Student: The target is a cyclophilin-like domain-containing protein from Bacillota, and this sequence may be one domain of it: MENNMDESMPEESAAIRMTIENIPVRITWEDNESVTALRELARKEPIQIHMSMYGGFEQVGPIGTSLPRDDAETTTSAGDIVLYSGNQLVVFYGSNSWAYTRLGRITDKTKEDLSELLGNGDVTITIQTD

The starting design is a 76-residue minibinder: SNMTLKEKFERFKELFNKLGKGTITEEELDEFGELIEILEERYEEDPEALLALDRLFPYIINQAKRYYEAKKKALQ

This is the structural model for those sequences.
């Protein structure tokens, strides 16, 4: 007996999936308000972000809305995923130090894999739930 | 140079990527430093011109300055 109540009130947090171009990646997500909001946004419809490559260490792109933020001075490393200024997704394949809110970390790619995926021009990232 | 503002910003981004990859030449590093100065001066005069090209300009230019200064110091 199924109605639409389960779709509007999920019992457990749905897993967030990320694809860089056509390559899925495995992420350990933070347990914070920003990730909770990102999950809800992605649950309503997939989020597609046209990223920009900067500096040989990051890809940055607009989520399309502002999420809750709790910024702290953060030094990142390859695989880190952060929120900049409440509305920008940032995915690292190198390092930077700035005021960010952490969202998660890619765990199934080496630094060399990430440099290949993220360091050869602007990419499109898709975020969705199961 | 006779480059437009957009062309200067695109060249700046290109050189920033080379700096981060470790492929920038000394001539290119000097050009990068000049572009940083030009773009910052233009931003002080007319922020909307740079923000129209890239809303992230303040973020990117400050990152670039830190990397430029670090590279220049390492070459001393």
């Amino acid at each position: 007996m199924e109605n639409n109540m389960d779709e509007s009130m999920p019992e457990e947090s749905a897993a967030i999936r990320m694809t860089i171009e056509n390559i899925p990646v495995r992420i350990t997500w933070e347990d914070n308000e920003s990730v909770t909001a990102l999950r809800e946004l992605a649950r309503k419809e997939p989020i597609q972000i046209h990223m920009s490559m900067y500096g040989g260490f990051e890809q940055v792109g607009p989520i399309g809305t502002s999420l809750p933020r709790d910024d702290a001075e953060t030094t990142t490393s390859a695989g880190d995923i952060v929120l900049y200024s409440g509305n920008q997704l940032v995915v690292f394949y190198g390092s930077n130090s700035w005021a960010y809110t952490r969202l998660g970390r890619i765990t199934d790619k080496t630094k060399e894999d990430l440099s290949e995926l993220l360091g050869n021009g602007d990419v499109t990232i898709t975020i969705q739930t199961d | 140079s006779n480059m437009t503002l957009k062309e200067k910003f695109e060249r700046f981004k290109e050189l920033f990527n080379k700096l981060g990859k470790g492929t920038i030449t000394e001539e290119e590093l000097d050009e990068f430093g000049e572009l940083i100065e030009i773009l910052e001066e233009r931003y002080e005069e007319d922020p909307e011109a740079l923000l129209a090209l890239d809303r992230l300009f303040p973020y990117i230019i400050n990152q670039a300055k830190r990397y430029y200064e670090a590279k220049k110091k390492a070459l001393q």

How does it sit on the target?

Tutor: Every structure and binding effect here is inferred by computation, not observed. Binder helices 1 and 4 flank the target stretch from Y54 to E58, which includes two loop glycines, G55 and G56. Helix 4 also reaches target W98 and Y100, while a binder loop lies against target Y54, V60, Y84 and Q88. This is our working design until a variant improves on it.

Student: Binder I60, in helix 4, rests against target Y54. What does I60M do?

Tutor: Computed binding goes down. Methionine still meets target Y54, so the contacts don't explain the loss. Perhaps the stiffer, branched isoleucine fits that ring better.

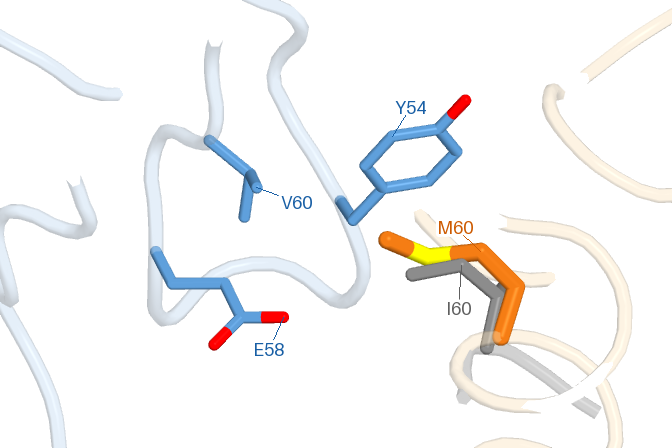
I60M near target Y54, E58 and V60, with the old side chain gray, the new one orange and target residues blue. Throughout, dashed lines are the polar contacts of just the one model drawn; the text goes by what most predictions agree on, which may be fewer bonds.

Student: And I60R, putting a charge where isoleucine meets target Y54?

Tutor: That variant is predicted to bind far worse. Arginine touches target Y54 and V60 and forms a salt bridge with target E58. The cost of burying a long, charged side chain probably outweighs the new pairing. I60 stays.

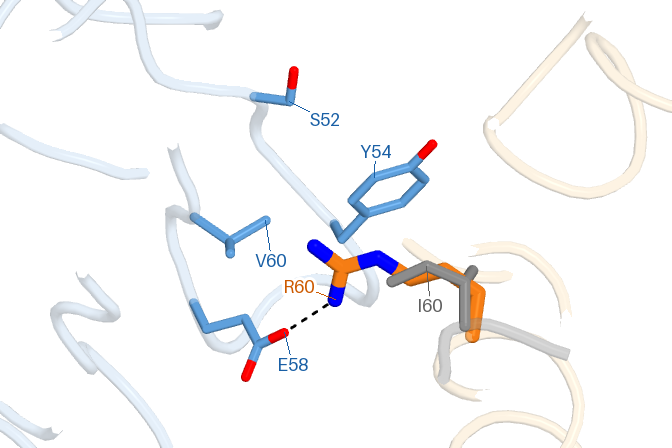
I60R with target S52, Y54, E58 and V60.

Student: Binder N62, also in helix 4, lies against target W98. How does N62H fare?

Tutor: Predicted affinity is essentially unchanged, so the working design keeps N62. Histidine lies against the same tryptophan, and its ring apparently offers little that the amide doesn't.

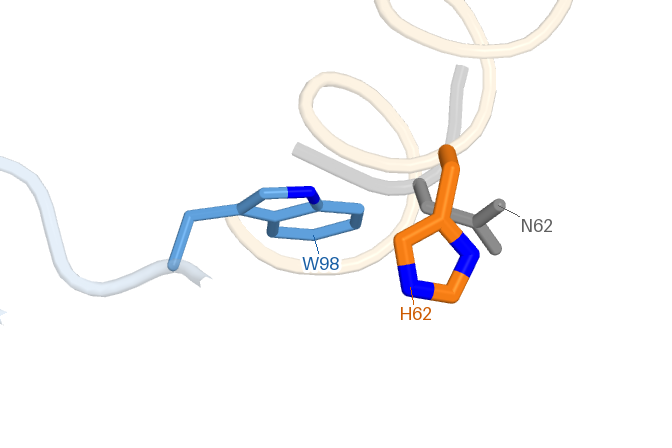
N62H beside target W98.

Student: Binder Q63, in helix 4, touches target F57 and N96 and hydrogen-bonds to target E58. What about I60L+Q63H, which also changes the residue on target Y54?

Tutor: The pair is computed to be strongly unfavorable. Leucine keeps the contact with target Y54, while histidine hydrogen-bonds to target N96 but loses F57 and E58. Helix 1 also loses hydrogen bonds to the target backbone at G56 and G119, suggesting that the binder shifts. Neither mutation can be blamed alone.

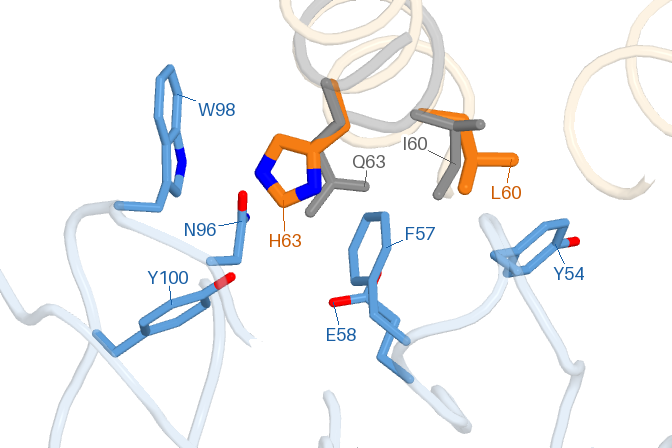
I60L+Q63H among target Y54, F57, E58, N96, W98 and Y100.

Student: In helix 1, binder N17 hydrogen-bonds to the backbone of target G55 and G56. In helix 4, binder Y59 nestles among target E58, Y84, W98 and Y100, hydrogen-bonding to E58 and Y100. What happens with N17Y+Y59N?

Tutor: Computed binding goes down sharply. The binder can't be placed reliably on the target, so there are no new contacts to describe. Either mutation, or both, could have removed an anchor.

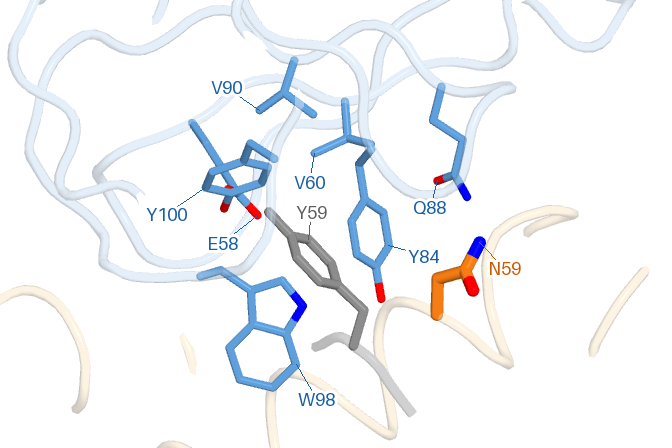
Y59N with target E58, Y84, W98 and Y100 among the surrounding residues.

Student: Binder K13, in helix 1, leans on target Y54. What does K13Y give?

Tutor: Predicted affinity decreases. Tyrosine keeps that contact and adds a hydrogen bond to the backbone of target M53, so the contacts offer no clear reason. Lysine's positive charge may suit a spot near target D122.

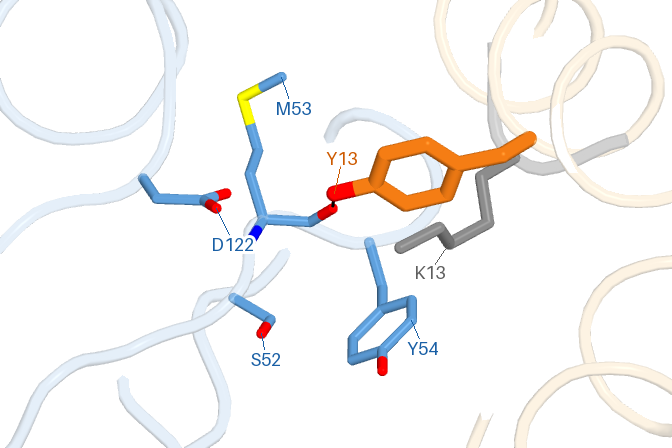
K13Y beside target S52, M53, Y54 and D122.

Student: What about Y59S alone, replacing the binder tyrosine that sits among target E58, Y84, W98 and Y100?

Tutor: It is predicted to bind far worse, again with no trustworthy bound arrangement. Serine has a hydroxyl but is probably too short to reach tyrosine's partners, and it has no ring to fill the space between the target's aromatics. This single mutation points to binder Y59 as an anchor.

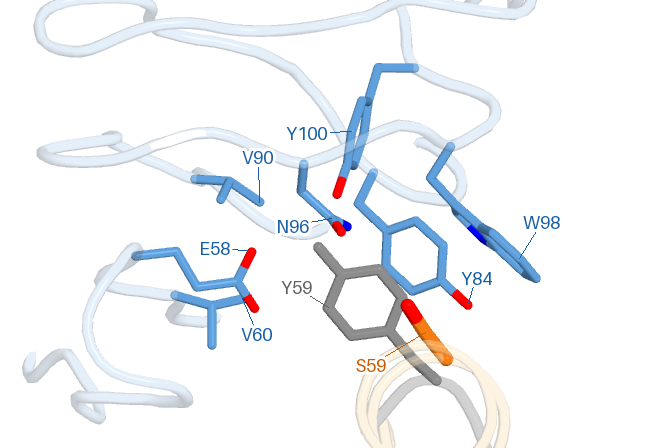
Y59S with target E58, V60, Y84, V90, N96, W98 and Y100.

Student: Back at binder Q63, with its contacts to target F57, E58 and N96, how does Q63Y do?

Tutor: It is computed to be very unfavorable. Yet tyrosine touches target F57, E58, N96, W98 and Y100, with hydrogen bonds to E58, N96 and Y100. The bulky ring may crowd the site or compete with binder Y59 for partners. More contacts need not mean a better fit.

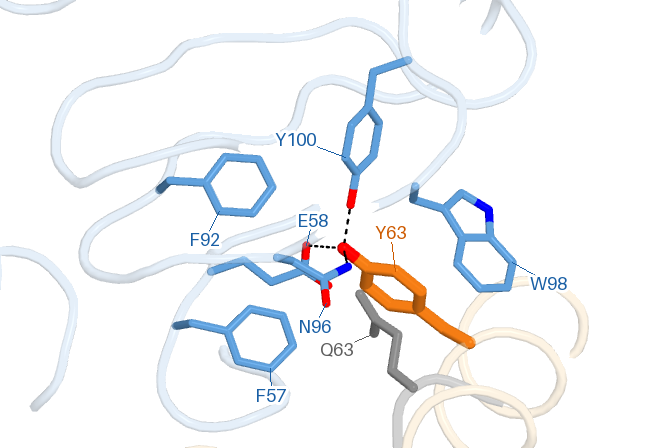
Q63Y among target F57, E58, F92, N96, W98 and Y100.

Student: And Q63N, which shortens that same glutamine by one carbon?

Tutor: Computed binding goes up sharply, and this becomes the working design. Asparagine hydrogen-bonds to target N96 and touches target W98, giving up F57 and E58. Binder R66 also loses its contacts with target S97 and W98. A plausible reading is that the shorter amide lets helix 4 settle more comfortably and leaves target E58 to binder Y59.

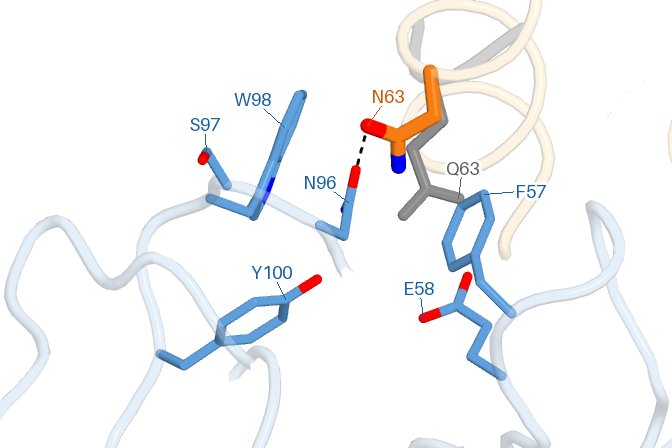
Q63N with target F57, E58, N96, S97, W98 and Y100.

Student: Binder F32, in helix 2, makes no consistent contact with the target. What does F32L do?

Tutor: Predicted affinity increases, so F32L joins Q63N in the working design. Leucine has no lasting target contact either, but binder N17 now presses against target G55, and binder R66 regains its hydrogen bond to the backbone of target S97. The effect is presumably indirect, perhaps through the way the binder's helices fit together.

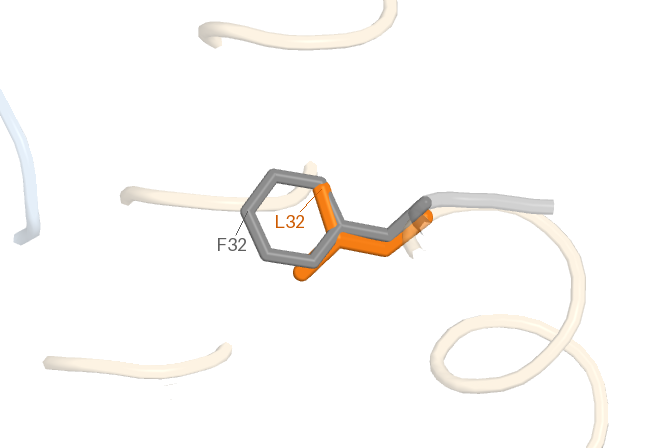
F32L, with no target residue near enough to be drawn.

Student: Binder D54, in a loop, hydrogen-bonds to target Y54. What about D54M?

Tutor: Computed binding stays about level, and the mutation isn't kept. Methionine trades the hydrogen bond for nonpolar contact. Binder F9 and F16 now reach target Y54 and binder K13 pairs with target D122, but binder L56 leaves target Y54 and binder N17 eases off target G55. The gains and losses may cancel.

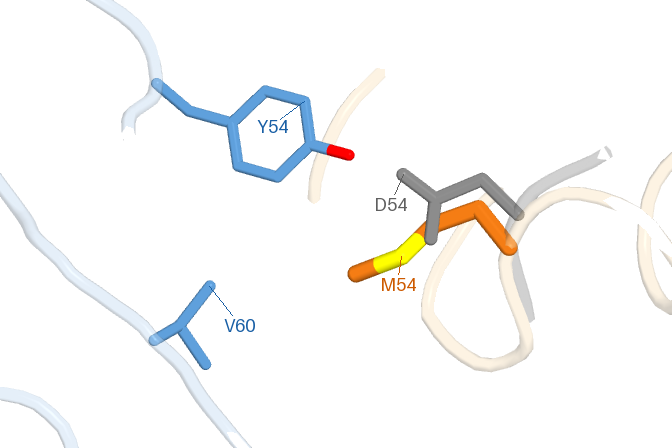
D54M beside target Y54 and V60.

Student: Binder G20, in helix 1, only grazes target G55 and G56. How does G20H fare?

Tutor: Predicted affinity decreases steeply. Histidine reaches target F57, but binder N17 loses its hold on target G55, and binder K21 its hydrogen bond to the backbone of target G119. Having no side chain, glycine probably lets the helix approach the target loop closely.

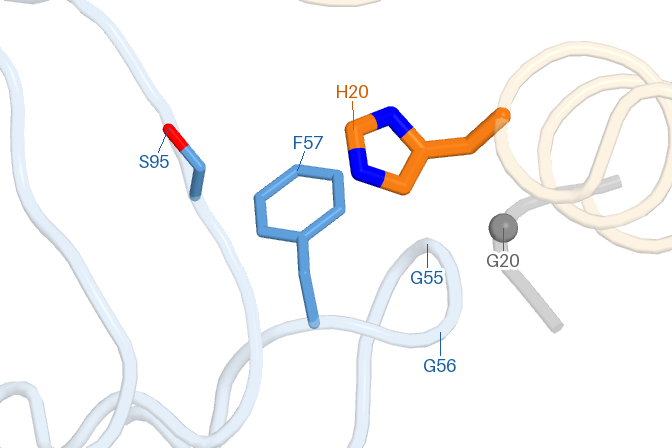
G20H near target G55, G56, F57 and S95.

Student: Binder F16, in helix 1, covers target G55 and F57. What about F16Y+Y59H, which also replaces the tyrosine bonded to target E58 and Y100?

Tutor: This variant is predicted to bind much worse. Binder Y16 keeps the old contacts and adds target Y54. Binder H59 touches target Y84 and hydrogen-bonds to target W98, but loses E58 and Y100. Given Y59S, that loss is a likely cause, though F16Y isn't tested alone.

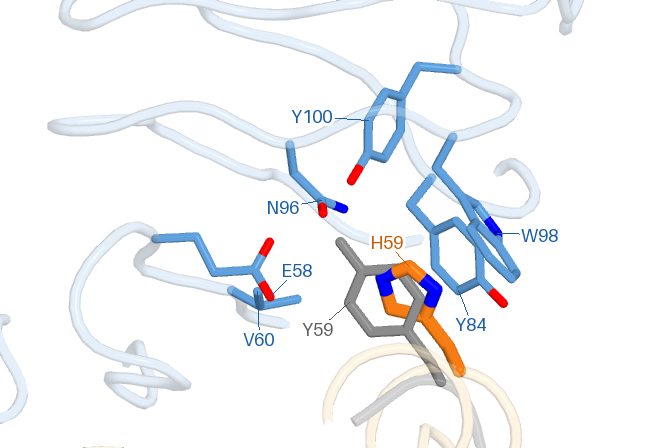
Y59H among target E58, V60, Y84, N96, W98 and Y100.

Student: With binder F16 on target G55 and F57, and binder N63 on target N96 and W98, what does F16L+N63Q do?

Tutor: Together they are computed to be highly unfavorable. Leucine keeps phenylalanine's partners, and glutamine returns to target F57 and E58, but helix 1 loses contacts with target Y54, G55 and G119. Undoing Q63N could account for the drop, so we learn little about leucine itself.

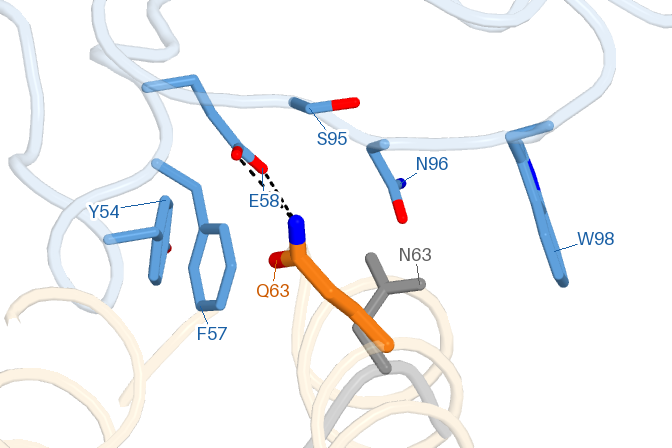
N63Q with target Y54, F57, E58, S95, N96 and W98.

Student: Binder N17 hydrogen-bonds to the backbone of target G55 and G56. What happens with N17W?

Tutor: Computed binding goes down a long way. Tryptophan lies against target M53 and G56 without those bonds. Binder K21 also loses its bond to target G119, and binder N63 and R66 lose theirs to target N96. The exposed backbone of a glycine loop seems to suit a small amide, while a large ring may displace both helices.

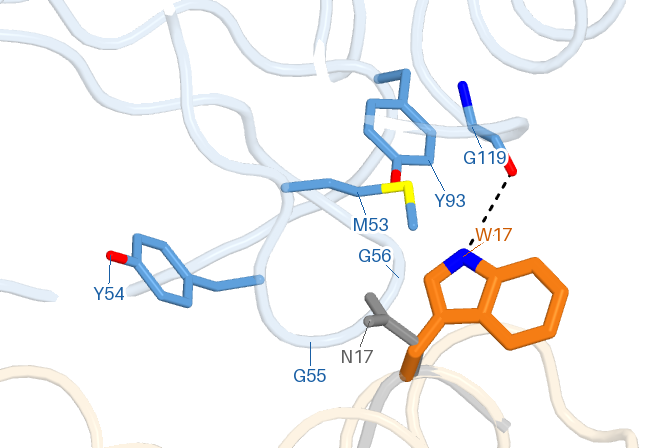
N17W near target M53, Y54, G55, G56, Y93 and G119.

Student: In the binder loop, D54 hydrogen-bonds to target Y54, and L56 touches target Y54, V60, Y84 and Q88. What about D54T+L56A?

Tutor: The variant is predicted to bind better and becomes the working design. Threonine only brushes target Y54, and alanine keeps just target Y84 and Q88. Binder F9 and F16 now meet target Y54, and binder K13 forms a salt bridge with target D122, while binder N17, K21 and N63 give up some contact. A trimmer loop may let helix 1 close in. However, D54M gains those same contacts without benefit, so they can't be the whole explanation, and neither mutation earns the credit alone.

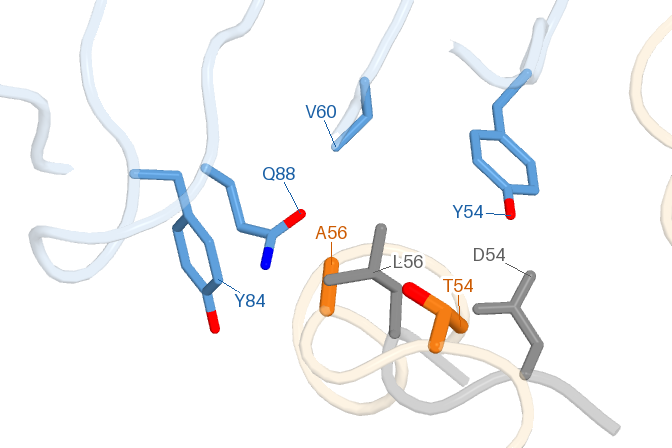
D54T+L56A beside target Y54, V60, Y84 and Q88.

Student: Which design comes out best overall?

Tutor: The one carrying F32L+D54T+L56A+Q63N, which has a confidently modelled interface and is predicted to bind far better than the start. Its sequence is: SNMTLKEKFERFKELFNKLGKGTITEEELDELGELIEILEERYEEDPEALLALTRAFPYIINNAKRYYEAKKKALQ

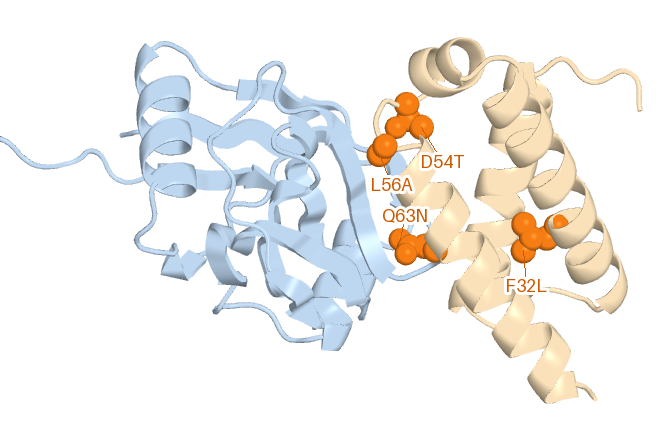
The whole final complex, with the target pale blue, the binder pale orange and the side chains that differ from the start as orange spheres.

Student: So what does this target want from a binder?

Tutor: On binder helix 4, the predictions favor tyrosine at 59, with its ring among target Y84, W98 and Y100 and hydrogen bonds to target E58 and Y100. They favor isoleucine at 60 against target Y54 and a short amide at 63 facing target N96, which binder R66 and Y67 also hydrogen-bond to. Position 62 accepts asparagine or histidine.

On helix 1, they favor asparagine at 17 for the backbone of the target's glycine loop, glycine at 20, and lysine at 13 near target D122. In the best design, binder F9 and F16 also cover target Y54. Elsewhere in the binder, they favor threonine at 54 together with alanine at 56, and leucine at 32, away from the interface.

They argue against shrinking binder Y59, putting methionine or arginine at 60, or placing rings at 13, 17, 20 or 63, even where a larger side chain reaches more of the target.